Substitutions in an antibody Fv against an IDEAL domain-containing protein

The target was an IDEAL domain-containing protein, or possibly one domain of it: MHPEVDDFIEVTSEAHPQNGLIGRVVAASLNKVTVNLYGSEVILSESLIRVRAKLGTRAHALLNLKSMMWDMDSLDDIGLYVLMDIALWMRDYDWCKEIYQRMVKAG

The starting design was an antibody Fv: VH: EVQLLESGGGLVQPGGSLRLSCAASGFTLSKYAMSWVRQAPGKGLEWVSSIQPPRGPTYYADSVKGRFTISRDNSKNTLYLQMNSLRAEDTAVYYCARNSGGPFYYPYGREVWGQGTTVTVSS VL: QAVLTQPASLSASPGASASLTCTLRSGLDVGDYGIYWYQQKPGSPPQYLLRYLSDSNKQQGSGVPSRFSGSKDASANAGILLISGLQSEDEADYYCMIQYDNGKVFGGGTKLTVL

Nothing was measured in a laboratory; every structure and outcome here was computed. Binder residues carry H: for the heavy chain or L: for the light chain and are numbered sequentially along each, without an antibody numbering scheme. Unprefixed residues belong to the target.

In the starting model, CDR-H3 laid H:Pro103 against target Tyr38 and Trp70, H:Phe104 against Phe8, Ile22 and Lys66, and H:Tyr105 against Arg24. CDR-H1 also met Trp70, while CDR-H2 reached Pro17, Gln18, Leu21, Tyr38 and Ser40. The light chain surrounded target Glu41 with L:Tyr36, L:Gln99 and a salt bridge from L:Arg51, and L:Asp32 paired with Lys32.

1. The mutant combining H:Y32R and L:Q99N scored about level with the starting design, which remained the running best. In CDR-H1, H:Tyr32 had packed against and hydrogen-bonded to target Trp70, whereas arginine found no lasting partner. In CDR-L3, the shorter asparagine gave up glutamine's hydrogen bonds to the Gly39 and Glu41 backbone. Heavy-chain bonds to Tyr38 and Gly39 also disappeared, so the contacts did not explain the unchanged result.

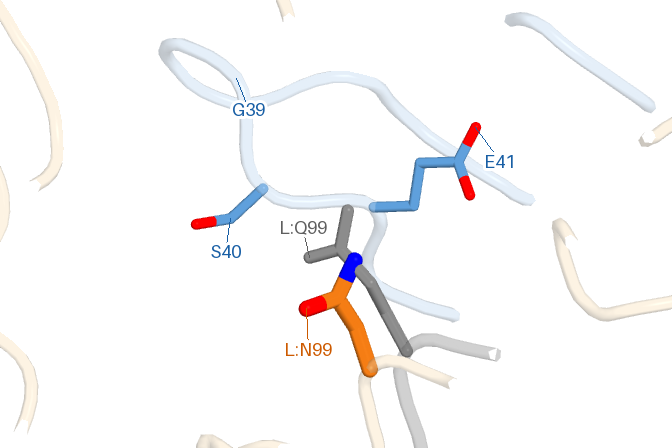
L:Q99N beside target Gly39, Ser40 and Glu41, with the old side chain gray, the new one orange and target residues blue. These views use one predicted model apiece and draw its polar contacts as dashes; the text goes by what most predictions agree on, which may be fewer bonds.

2. L:G34R, in CDR-L1, was disfavored by the calculation. The glycine had only grazed target Glu41, and the mutant could not be placed reliably. An arginine near a glutamate might promise a salt bridge, but Glu41 already had L:Arg51 as a partner, and there may have been no room for so long a side chain.

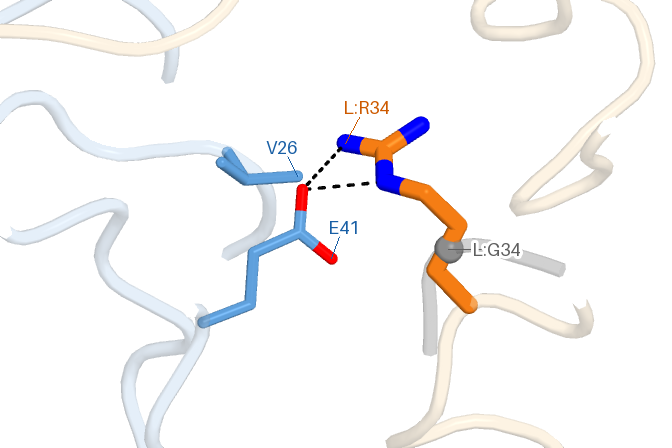
L:G34R with target Val26 and Glu41.

3. With L:Y33W, computed binding went down. This CDR-L1 tyrosine had rested against target Ile43, while the tryptophan mutant yielded no trustworthy arrangement of the complex. One aromatic residue does not always stand in for another: the wider ring may have fitted poorly, although no dependable contacts were available to confirm that.

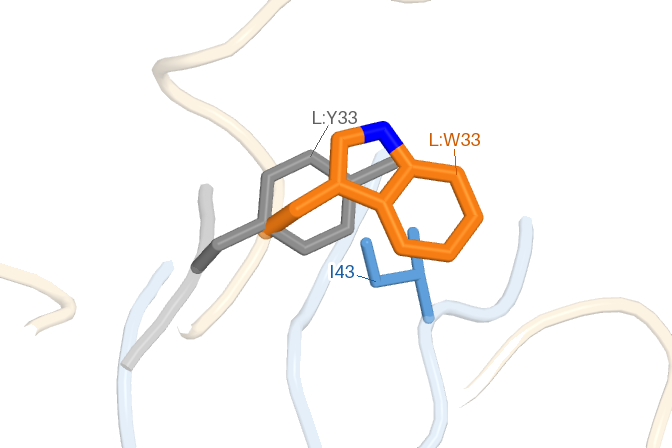
L:Y33W with target Ile43.

4. H:Q52S, in CDR-H2, left computed binding essentially unchanged and was not kept. Glutamine had hydrogen-bonded to target Ser40, which the shorter serine scarcely reached. H:Pro57 also lost contact with Pro17, and H:Asn99 with Gly39. The Ser40 bond apparently contributed little, as can happen when water is an equally good partner.

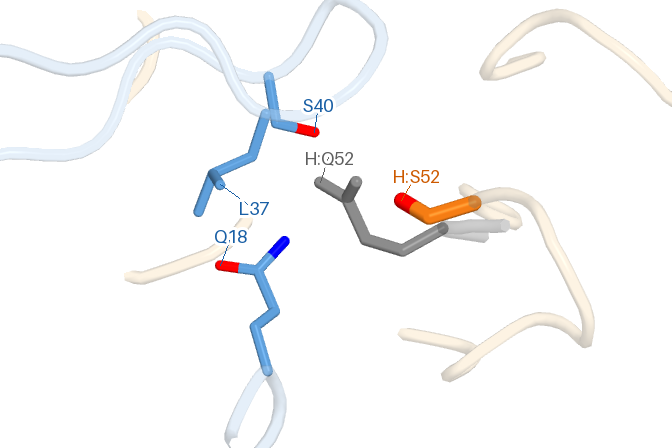
H:Q52S with target Gln18, Leu37 and Ser40.

5. Together, H:F104Y and L:G34T scored about the same as the running best, and neither was carried forward. H:Phe104 had packed against target Phe8, Ile22 and Lys66; the more polar tyrosine merely brushed Ile22, Tyr38 and Ser67. Meanwhile L:Thr34 gained a hydrogen bond to Glu41. A gain on one chain may have offset a loss on the other, but the pair could not establish this.

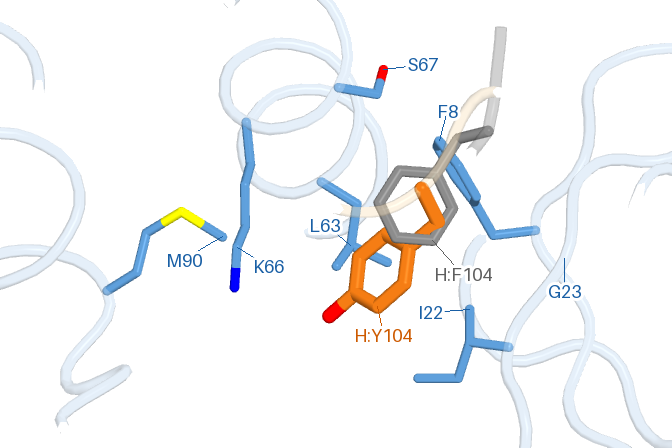
H:F104Y amid target residues including Phe8, Ile22, Lys66 and Ser67.

6. The mutant with L:N57S and L:Q99W scored above the starting design and became the running best. In CDR-L2, L:Ser57 made only the same faint contact with target Val26 as the asparagine had. L:Trp99 kept the packing against Ser40 and Glu41 but lacked glutamine's hydrogen bonds to the target backbone. The binder shifted, losing contacts that included H:Lys31 with Trp70. The broad indole ring plausibly covered this strand better, though the two substitutions were not separated.

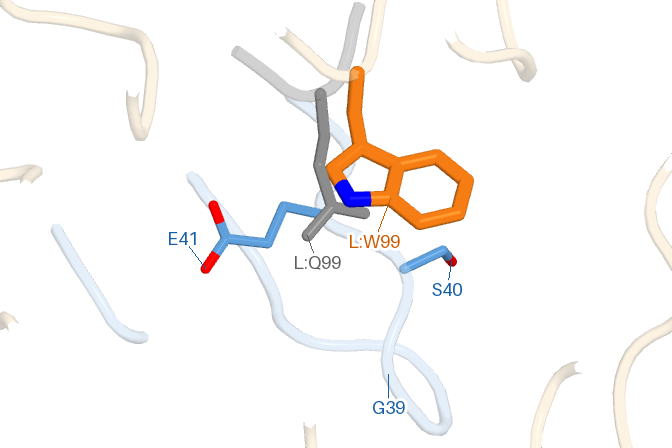
L:Q99W with target Gly39, Ser40 and Glu41.

7. L:D32E with the reversion L:W99Q gave a poorer predicted binder than the new running best. In CDR-L1, glutamate preserved the salt bridge to target Lys32 and the backbone hydrogen bond to Thr34, but lost aspartate's packing against Ile43. L:Gln99 regained a bond to the Glu41 backbone, while L:Tyr36 stopped packing against that residue. Lost packing seemed to outweigh the recovered bond, with either substitution possibly responsible.

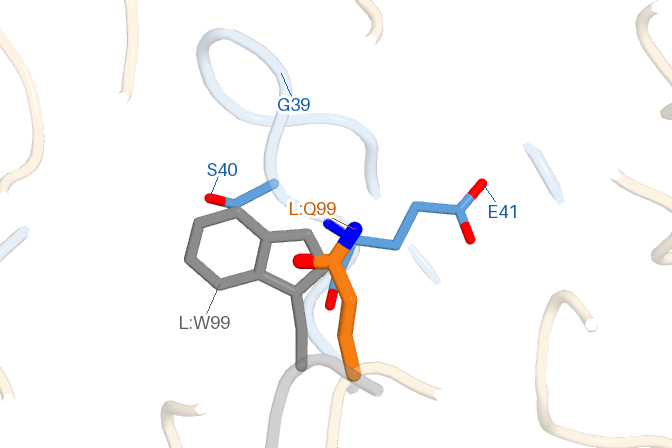
L:W99Q with target Gly39, Ser40 and Glu41.

8. The CDR-H3 pair H:Y106T and H:P107S was favored by the calculation, and both joined the running best. The tyrosine had lain against target Ser67 and Met68, whereas threonine only skimmed Ser67; serine lost proline's slight touch on Arg24. H:Phe104 also left Lys66. The gain appeared in CDR-H1, where H:Lys31 now packed against and hydrogen-bonded to Trp70. Removing a bulky ring and a rigid proline may have let the heavy chain settle differently, a reason to inspect contacts beyond the substituted residues.

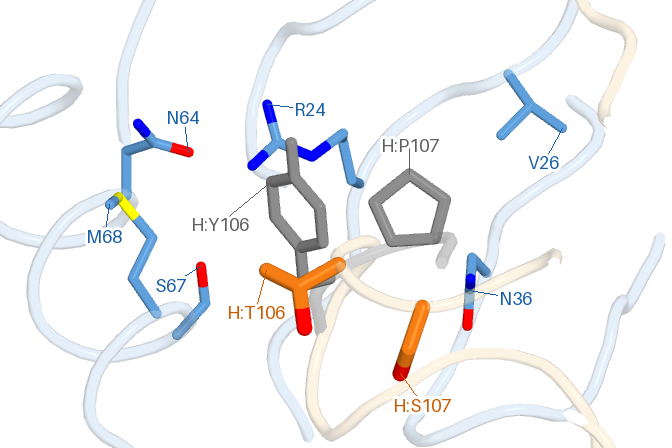
H:Y106T and H:P107S with target residues including Arg24, Ser67 and Met68.

9. Introducing H:G101I and H:P103I into CDR-H3 lowered computed binding. H:Ile101 added bulk yet made only marginal contact with target Gly39. H:Ile103 still packed against Tyr38, and its backbone bonded to Ser67, but proline's packing against Trp70 and its backbone pairing with Tyr38 were gone. Isoleucine branches close to the main chain, so either substitution could have hindered the loop's close approach.

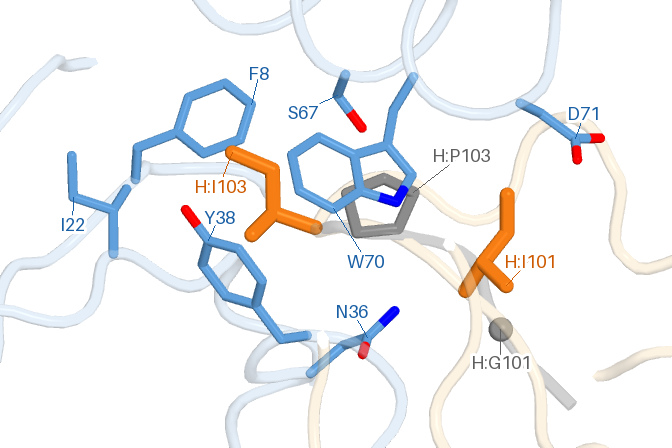
H:P103I and H:G101I with target residues including Asn36, Tyr38, Ser67 and Trp70.

10. H:P103M alone was expected to give a stronger binder and was carried forward. Methionine retained proline's packing against target Tyr38 and Trp70 and the backbone pairing with Tyr38. It added packing against Ser67, and its backbone hydrogen-bonded to Asn36 and Asp71. CDR-H2 gained contacts with Gln18, Leu21 and Trp70, although H:Pro53 and H:Phe104 left Tyr38. A flexible, unbranched side chain probably suited this aromatic patch, and replacing proline also supplied a backbone NH able to donate a hydrogen bond.

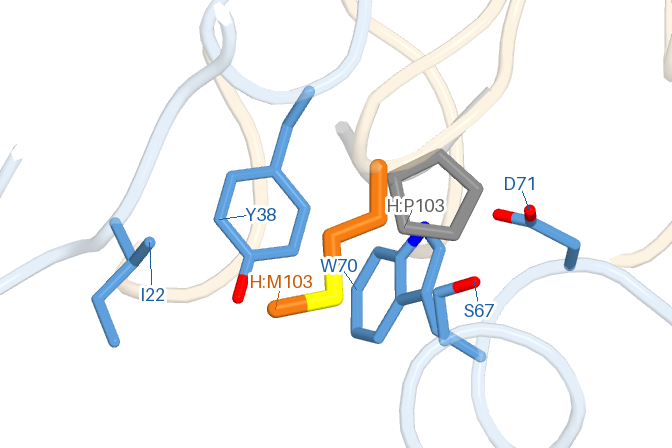
H:P103M with target Ile22, Tyr38, Ser67, Trp70 and Asp71.

11. H:P57L, in CDR-H2, was neither favored nor disfavored, so the proline stayed. Leucine extended the contact with target Pro17 to include Gln18, and H:Arg55 also came to rest against Gln18. Extra contact with this target loop seemed to be worth little, perhaps because a polar glutamine offers limited reward for hydrophobic cover.

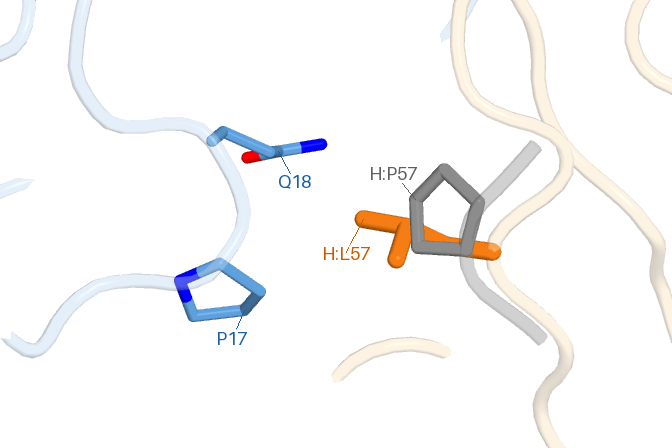
H:P57L with target Pro17 and Gln18.

12. The mutant bearing H:Q52E and L:W99N scored far below the running best. H:Glu52 kept the hydrogen bond to target Gln18 and added another to Ser40, but L:Asn99 hardly reached Glu41, where tryptophan had covered both Ser40 and Glu41. Some heavy-chain contacts with Trp70 and Asn36 also broke. Losing the large ring was a likely cause, though the new negative charge could have contributed.

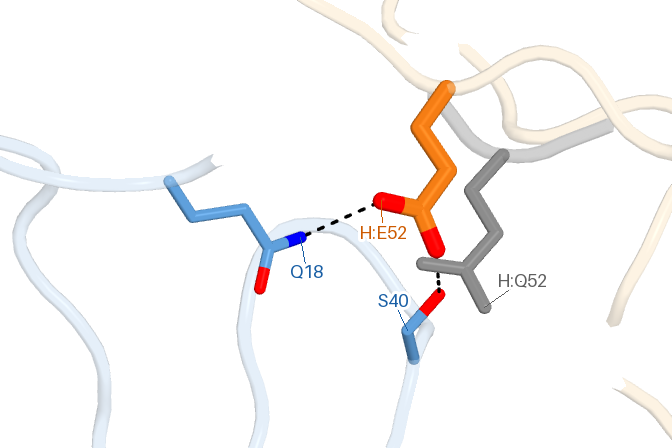
H:Q52E with target Gln18 and Ser40.

13. Combining the reversion H:M103P with L:W99E produced a weaker predicted binder. Proline held on to target Trp70 but lost methionine's contacts with Asn36, Tyr38, Ser67 and Asp71. L:Glu99 packed against Ser40 and bonded to the Glu41 backbone, yet brought its negative charge near that of Glu41. The reversion undid an earlier gain, and repulsion may have added to the cost.

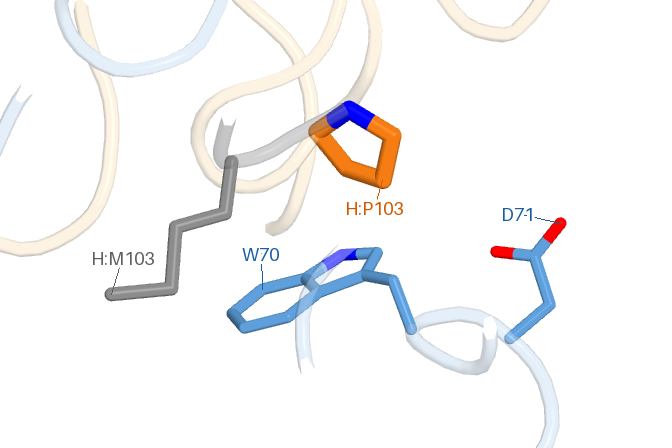
H:M103P with target Trp70 and Asp71, the old binder laid onto the new pose.

14. With L:W99T as the only substitution, computed binding fell sharply. Tryptophan had lain across target Ser40 and Glu41, and with threonine no reliable binding geometry emerged. This mutant isolated the position, supporting the inference that the large ring helped to seat the Fv in a way that a short side chain could not.

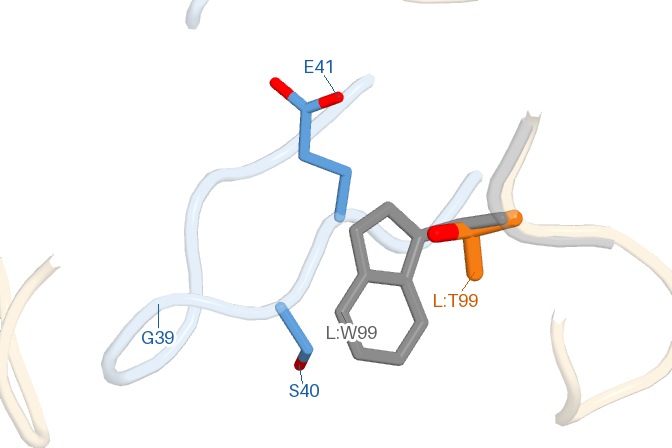
L:W99T laid onto the earlier design's pose, with target Gly39, Ser40 and Glu41.

15. H:Y105T together with L:G34S was strongly disfavored by the calculation. H:Tyr105 had packed against target Arg24 and Asn64 and hydrogen-bonded to the latter; threonine made only glancing contacts. The neighboring CDR-H3 backbone also lost bonds to Asn36 and Asp71, while L:Ser34 gained a hydrogen bond to Glu41. Because threonine had made a similar bond at that light-chain position in mutant 5 without net harm, the missing tyrosine was the likelier, though unproven, cause.

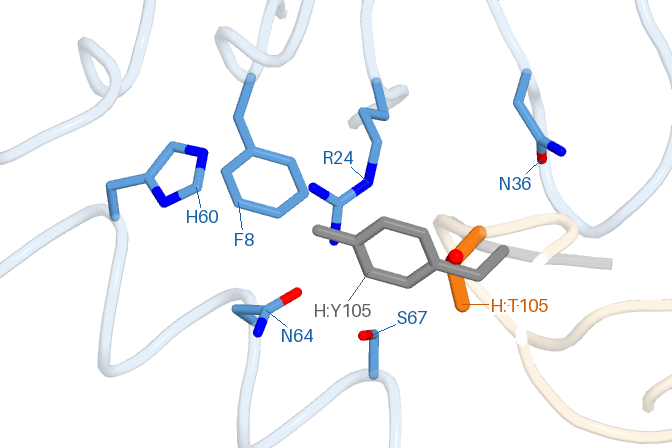
H:Y105T with target residues including Arg24, Asn36, Asn64 and Ser67.

The best design overall was mutant 10, which carried H:P103M, H:Y106T, H:P107S, L:N57S and L:Q99W. It was a far better predicted binder than the start, and its interface was modelled with confidence.

Its sequence was: VH: EVQLLESGGGLVQPGGSLRLSCAASGFTLSKYAMSWVRQAPGKGLEWVSSIQPPRGPTYYADSVKGRFTISRDNSKNTLYLQMNSLRAEDTAVYYCARNSGGMFYTSYGREVWGQGTTVTVSS VL: QAVLTQPASLSASPGASASLTCTLRSGLDVGDYGIYWYQQKPGSPPQYLLRYLSDSSKQQGSGVPSRFSGSKDASANAGILLISGLQSEDEADYYCMIWYDNGKVFGGGTKLTVL

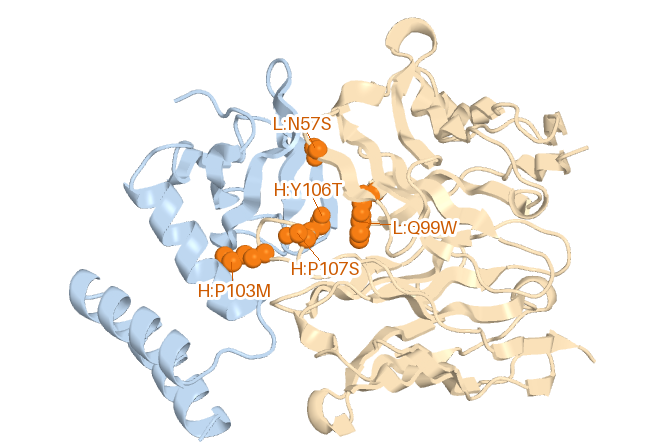
The whole final complex, with the target pale blue, the binder pale orange and side chains that differ from the start as orange spheres.

Against this target, the predictions favored a CDR-H3 whose backbone, at H:Gly102 and H:Met103, hydrogen-bonded along target Asn36, Tyr38 and Gly39, with large side chains packed alongside. That meant flexible, hydrophobic H:Met103 against Tyr38, Ser67 and Trp70, aromatic H:Phe104 against Phe8, Ile22 and Leu63, and H:Tyr105 against Arg24 and Asn64. Small polar residues were favored, as a pair, at the next two positions. Around this core, H:Lys31 met Trp70 and formed a salt bridge with Asp73, while CDR-H2 tolerated H:Q52S and H:P57L without benefit.

On the light chain, the predictions favored the broad ring of L:Trp99 over target Ser40 and Glu41, with L:Tyr33 kept against Ile43 and complementary charges retained at L:Arg51 for Glu41 and L:Asp32 for Lys32. They argued against arginine in place of L:Gly34, tryptophan in place of L:Tyr33, and smaller polar or acidic replacements for L:Trp99. On the less certain evidence of paired substitutions, they also argued against placing isoleucines at H:101 and H:103 or trimming away the ring of H:Tyr105. An added hydrogen bond was no guarantee of better computed binding when the packing around it was lost.